# Minibinder design against a ribonucleoside-diphosphate reductase

The target is ribonucleoside-diphosphate reductase from Enterovirga sp. DB1703.

Target sequence: MTRSRLPQRRICERFDMTRGNIGYAVTVGFDGSSPREIFVSTHRNTGEMTALARDAAILASLALQYGCPLHVMQAALTRESDGTAAGLAGAVIDQIIERGIAA

Starting minibinder: MTPEEAERAAYDAQRRALRAHRSMRERGAPPSELRRVADYRRELGSLVRDYMARGGAAPDEFARKLERVVERIEEVASS

The two are predicted to dock like this:
Amino acid sequence: MTRSRLPQRRICERFDMTRGNIGYAVTVGFDGSSPREIFVSTHRNTGEMTALARDAAILASLALQYGCPLHVMQAALTRESDGTAAGLAGAVIDQIIERGIAA
Amino acid sequence: MTPEEAERAAYDAQRRALRAHRSMRERGAPPSELRRVADYRRELGSLVRDYMARGGAAPDEFARKLERVVERIEEVASS
Repeated sequence: MTRSRLPQRRICERFDMTRGNIGYAVTVGFDGSSPREIFVSTHRNTGEMTALARDAAILASLALQYGCPLHVMQAALTRESDGTAAGLAGAVIDQIIERGIAA
Repeated sequence: MTPEEAERAAYDAQRRALRAHRSMRERGAPPSELRRVADYRRELGSLVRDYMARGGAAPDEFARKLERVVERIEEVASS
């Protein structure tokens, strides 16, 4: 299809984070001012870790698309007794909120 | 306040709490202070879950409770 349409303006915010000696690149995709997608990638290609990170990002993206705000996800996800996120999904969402990306 | 304003207040409160807790860790705050803040953050999460479970009823009360907890967190973090 030959499209000369101006693309809808898309905003992505990207940052790096480290968890358990593994570096992750996090990208948040927006529709206007609303976060709609989360992508997580890593340089360490263990298969299992990549699949878990990818699935976590897919589920968080689906939750956003069905109307679950990030602060609600944060309140629902598992915490260690010291308040830190127990898993990668919670750690990613904490970082997105802390950075003010989706405010 | 509007439900939209209450949601923004919730996001802001959680961001402030995360930043305060990280600041404490970076400066090597005592474990007892870190645990107090972790407990307050747990309370903050409970307030958010309760508000969601009630369908967003009483947004003014919710925002007031959020702010009170966040202020306690920030007081510990600044001491």

All structures here are computed, so every effect on binding is a prediction rather than a measurement.

## Around the target's Ala75 and Asp82

The first candidate combines G45S and R49K on the binder's second helix. Gly45 only grazes the target's Ala75, while Arg49 rests against it and hydrogen-bonds to its backbone. Predicted affinity rises, and this candidate becomes the current lead. Ser45 and Lys49 both pack against Ala75, though the hydrogen bond is gone. Serine may fill space that glycine leaves empty, but neither replacement can be credited alone.

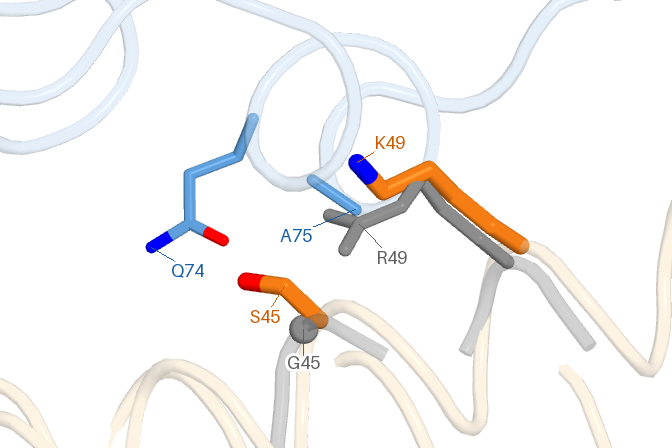
G45S and R49K beside Gln74 and Ala75, with old side chains in gray, new ones in orange and target residues in blue. These views use one predicted model apiece and draw its polar contacts as dashes; the discussion ignores those that don't recur across predictions.

H21N replaces a first-helix histidine that brushes the target's Asp82. The candidate comes out behind in the prediction. Asn21 makes no lasting contact, and although binder Arg25 gains a salt bridge to Asp82, binder Tyr11 trades its contacts with target Gly100 and Ile101 for a hydrogen bond to Ala103. Asparagine may be too short to reach the loop.

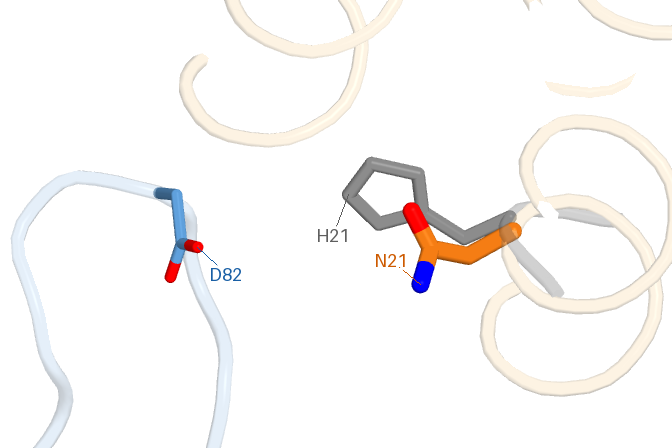
H21N near the target's Asp82.

## The target's Asp94–Gly100 stretch and the loop around Asp82

L18H changes a first-helix leucine that lies against the target's Asp94, Ile97 and Glu98. Predicted affinity falls sharply. The model finds no reliable binding arrangement, so the new contacts are unknown. A flat, polar ring probably fits this surface less well than leucine's compact hydrocarbon.

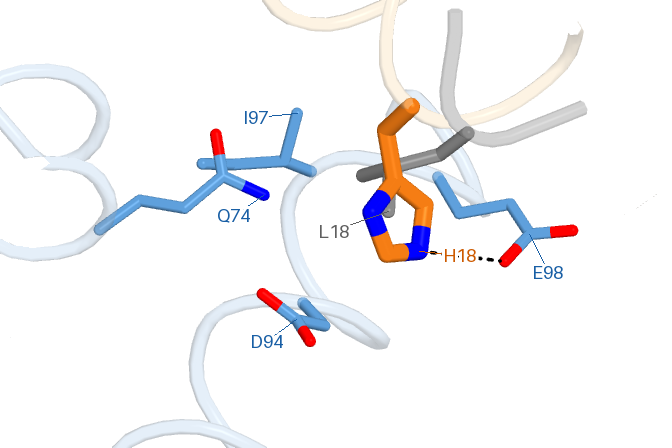
L18H with the target's Gln74, Asp94, Ile97 and Glu98.

A38G removes the second-helix methyl group that rests on the target's Asp82. This is expected to hurt considerably. Gly38 only skims Asp82 and Gly83, and binder Tyr11 loses contacts with target Ile96, Gly100 and Ile101. Glycine likely costs both packing and helix stability.

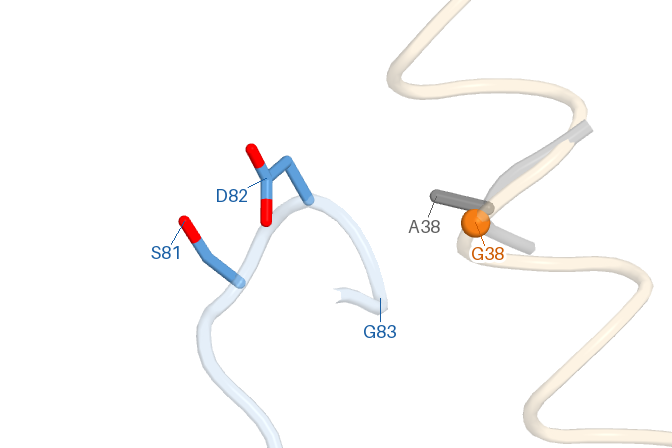
A38G beside the target's Ser81, Asp82 and Gly83.

R15Y replaces a first-helix arginine that runs along the target's Ile97, Glu98 and Gly100 and hydrogen-bonds to the Glu98 backbone. The modelled interaction gets much weaker. No dependable placement of the binder emerges, perhaps because a rigid ring cannot follow this surface as a slender, flexible chain does.

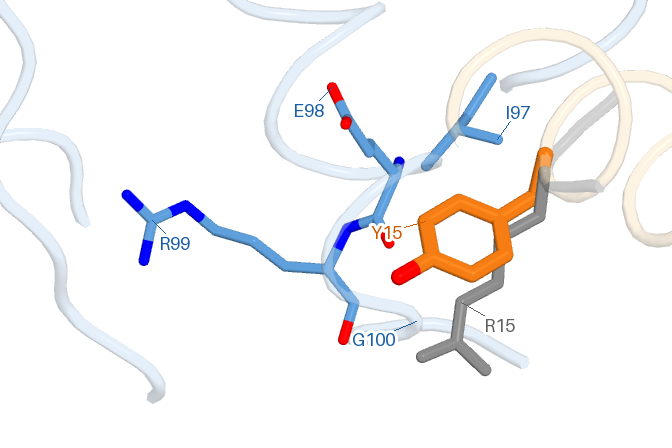
R15Y overlaid on the current lead's pose, with the target's Ile97, Glu98, Arg99 and Gly100.

## The target's His71 and Arg79

A10V enlarges a first-helix alanine that sits against the target's His71. The replacement is expected to reduce affinity. Val10 keeps that contact and binder Gln14 also engages His71, but binder Val48 loses target Val72, and binder Tyr11 shifts a hydrogen bond from target Ile101 to Ile97. The branched side chain may nudge the binder out of position.

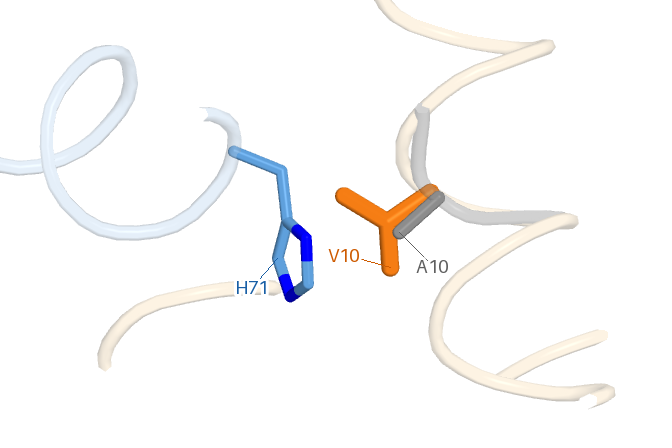
A10V against the target's His71.

R41M changes a second-helix arginine that hydrogen-bonds to the backbone of target Gly83 and lies close to target Arg79, another positive charge. Predicted affinity rises substantially, making this the current lead, with Ser45 and Lys49 retained. Met41 packs against Arg79, probably turning repulsion into a favorable nonpolar contact. Binder Gln14 and His21 gain backbone hydrogen bonds to target His71 and Asp82, respectively, while binder Arg25 and Arg42 lose theirs to Asp82 and Ser81.

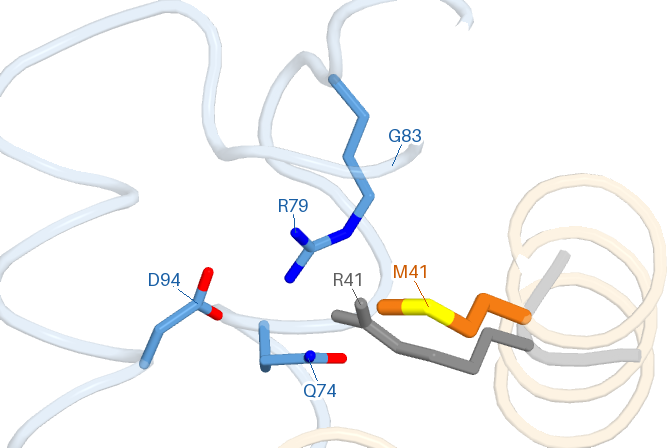
R41M among the target's Gln74, Arg79, Gly83 and Asp94.

## The edges near the target's Glu98 and Asp82

The next candidate pairs R19E with R42K. Binder Arg19 packs against target Glu98 and hydrogen-bonds to its backbone, while binder Arg42 makes only glancing contact with target Glu80 and Ser81. The modelled interaction gets weaker. Glu19 still touches Glu98 without the hydrogen bond, Lys42 has no stable partner, and binder Arg15 loses its own bond to Glu98 and its contact with target Gly100. Placing one glutamate beside another is a plausible cause, though the two effects cannot be separated.

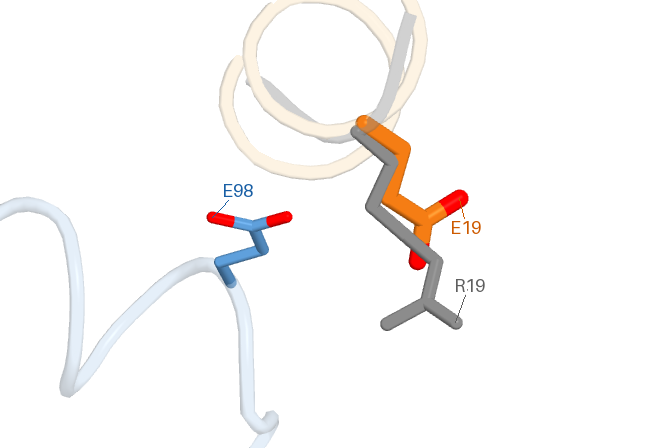
R19E next to the target's Glu98.

L34Y replaces a second-helix leucine that just reaches the target's Asp82. The candidate comes out far behind in the prediction. Tyr34 touches Asp82 just as lightly, but binder Met41 no longer packs against target Arg79. That loss may contribute, although the contacts do not explain how the tyrosine causes it.

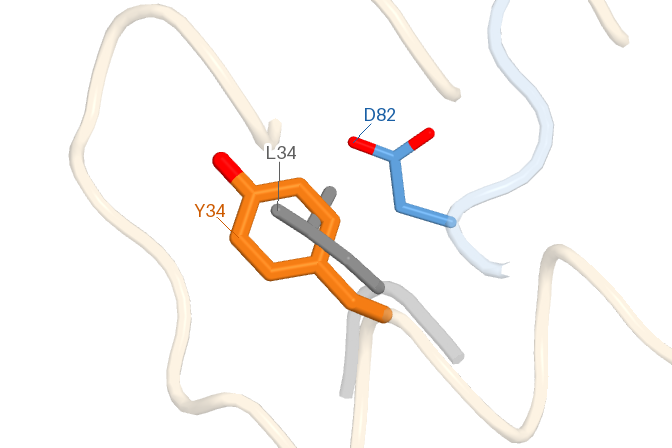
L34Y near the target's Asp82.

## The first helix along the target's Asp94–Ala103 stretch

L18Y and R22T come together. Binder Leu18 covers target Asp94, Ile97 and Glu98, and binder Arg22 packs against Glu98 and forms a salt bridge with it. The pair is expected to reduce affinity greatly. Tyr18 contacts target Gln74 and Arg79 instead, Thr22 touches Glu98 without a salt bridge, and binder Tyr11 loses target Ile96 and Gly100 while picking up His71. Both the larger ring and the missing charge could contribute.

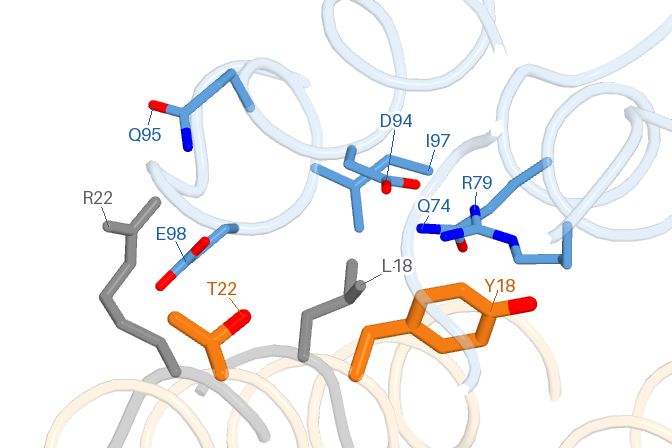
L18Y and R22T with the target's Gln74, Arg79, Asp94, Gln95, Ile97 and Glu98.

Another candidate carries Y11V and S45N. Binder Tyr11 hydrogen-bonds to the backbone of target Ile96, Ile101 and Ala102 and packs against Ile97, Gly100, Ala102 and Ala103, while binder Ser45 rests on target Ala75. Predicted affinity falls. Val11 touches only target His71, Asn45 stays on Ala75, and binder Arg15 loses its hydrogen bond to target Glu98. Losing tyrosine's reach and hydrogen bonding seems the likelier cause, but neither replacement is tested alone.

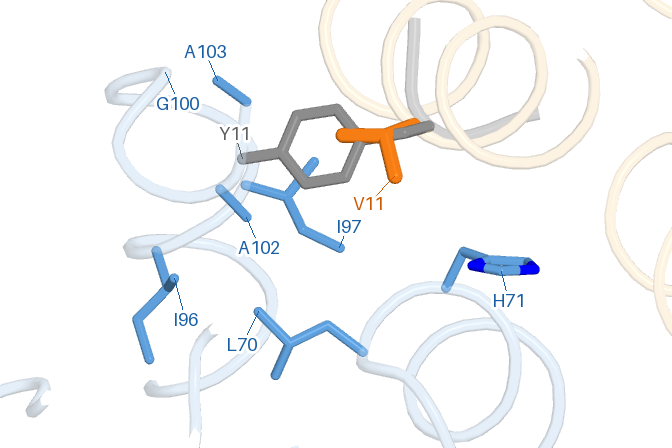
Y11V with the target's Leu70, His71, Ile96, Ile97, Gly100, Ala102 and Ala103.

L18K with R22D again changes the leucine covering target Ile97 and the arginine paired with target Glu98. In the prediction, this candidate lands well behind the current lead. Its position on the target is uncertain. Lysine puts a charge where a nonpolar group sat, and aspartate would be expected to repel Glu98, so either may be responsible.

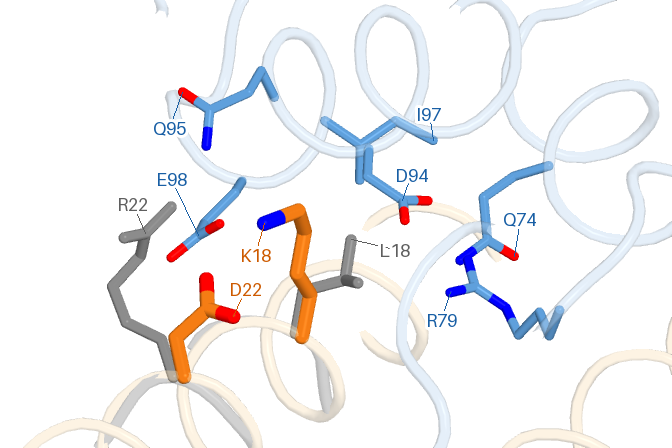
L18K and R22D overlaid on the current lead's pose, with the target's Gln74, Arg79, Asp94, Gln95, Ile97 and Glu98.

R15M revisits the binder arginine that spans target Ile97, Glu98 and Gly100. It is expected to hurt, though less than tyrosine did against an earlier lead. Met15 keeps the packing on Ile97 and Glu98 but loses Gly100 and the backbone hydrogen bond, and binder Tyr11 lets go of target Gly100 and Ile101. A flexible chain seems to do part of arginine's job, with the polar tip supplying the rest.

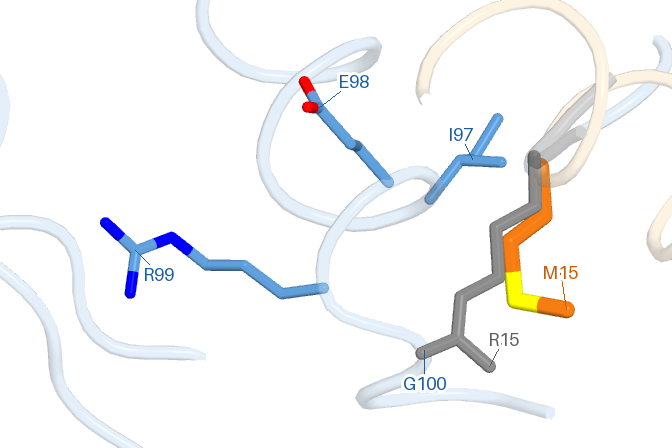
R15M beside the target's Ile97, Glu98, Arg99 and Gly100.

## Across both binder helices

L18W and V48Y introduce an aromatic ring on each helix. Binder Leu18 contacts target Asp94, Ile97 and Glu98, and binder Val48 sits against target His71, Val72 and Ala75. The modelled interaction becomes far weaker. The model cannot settle on a bound arrangement, and crowding at either site could be the reason.

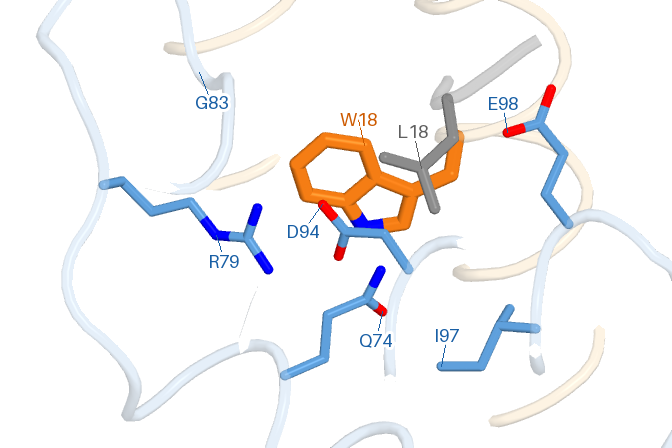
L18W among the target's Gln74, Arg79, Gly83, Asp94, Ile97 and Glu98.

S23A changes a first-helix serine with no consistent target contact. Predicted affinity is essentially unchanged, and the current lead stays. Ala23 makes no lasting contact either, which probably explains the lack of effect.

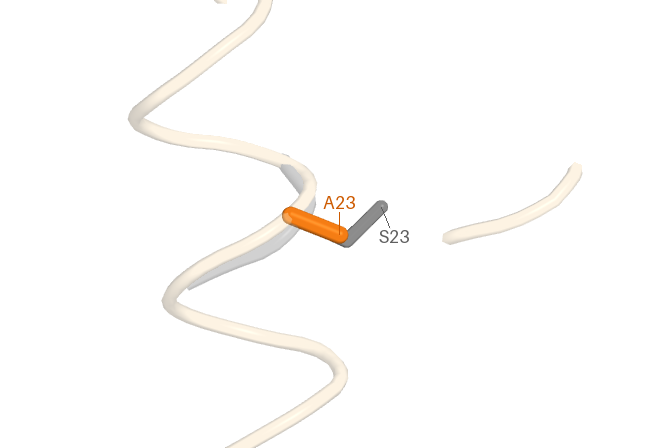
S23A, with no target residue near enough to be drawn.

H21Y is combined with S45W. In the current lead, binder His21 hydrogen-bonds to the backbone of target Asp82 and packs against Gly83 and Thr84, while binder Ser45 touches target Ala75. Predicted affinity drops steeply. Tyr21 keeps the hydrogen bond but not the packing, and Trp45 reaches from Ala75 to target Arg79. Binder Arg42 regains its bond to target Ser81, but binder Tyr11, Met41 and Val48 lose target Gly100, Arg79 and His71, respectively. Tryptophan may displace Met41, though the tyrosine could share the blame.

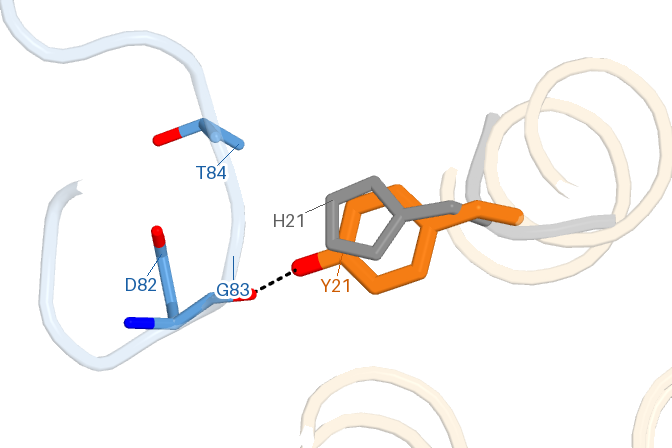
H21Y beside the target's Asp82, Gly83 and Thr84.

## What this target wants from a binder

The best design overall carries R41M, G45S and R49K. It has a confidently modelled interface and comes out far ahead of the starting design in the prediction.

Final sequence: MTPEEAERAAYDAQRRALRAHRSMRERGAPPSELRRVADYMRELSSLVKDYMARGGAAPDEFARKLERVVERIEEVASS

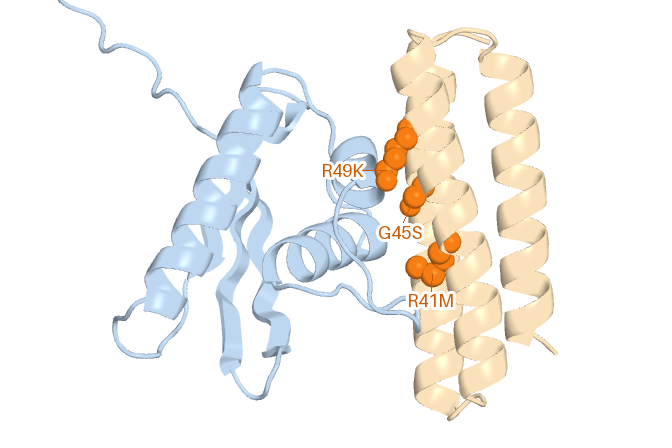
The final complex, with the target in pale blue, the binder in pale orange and side chains that differ from the start as orange spheres.

On the binder's first helix, the predictions favor Tyr11 reaching into the target's C-terminal tail and Arg15 lying along Ile97 to Gly100. They favor a medium-sized aliphatic residue at binder position 18: every candidate that replaces this leucine fares much worse, although only histidine is tested alone. Binder Arg19 and Arg22 appear suited to target Glu98, on evidence from paired replacements. Binder His21 suits the Asp82 loop, and a small Ala10 suits target His71.

On the second helix, the clearest predicted gain comes from neutral, flexible Met41 against target Arg79. The predictions also favor keeping binder Ala38 on target Asp82. Binder Ser45, Val48 and Lys49 cover target Ala75, though their individual contributions are unresolved.

The predictions argue against positive charge at binder position 41, glycine at 38 and aromatic rings at 15, 18 and 34. Less certainly, they disfavor acidic residues facing target Glu98 and large rings at binder positions 45 and 48.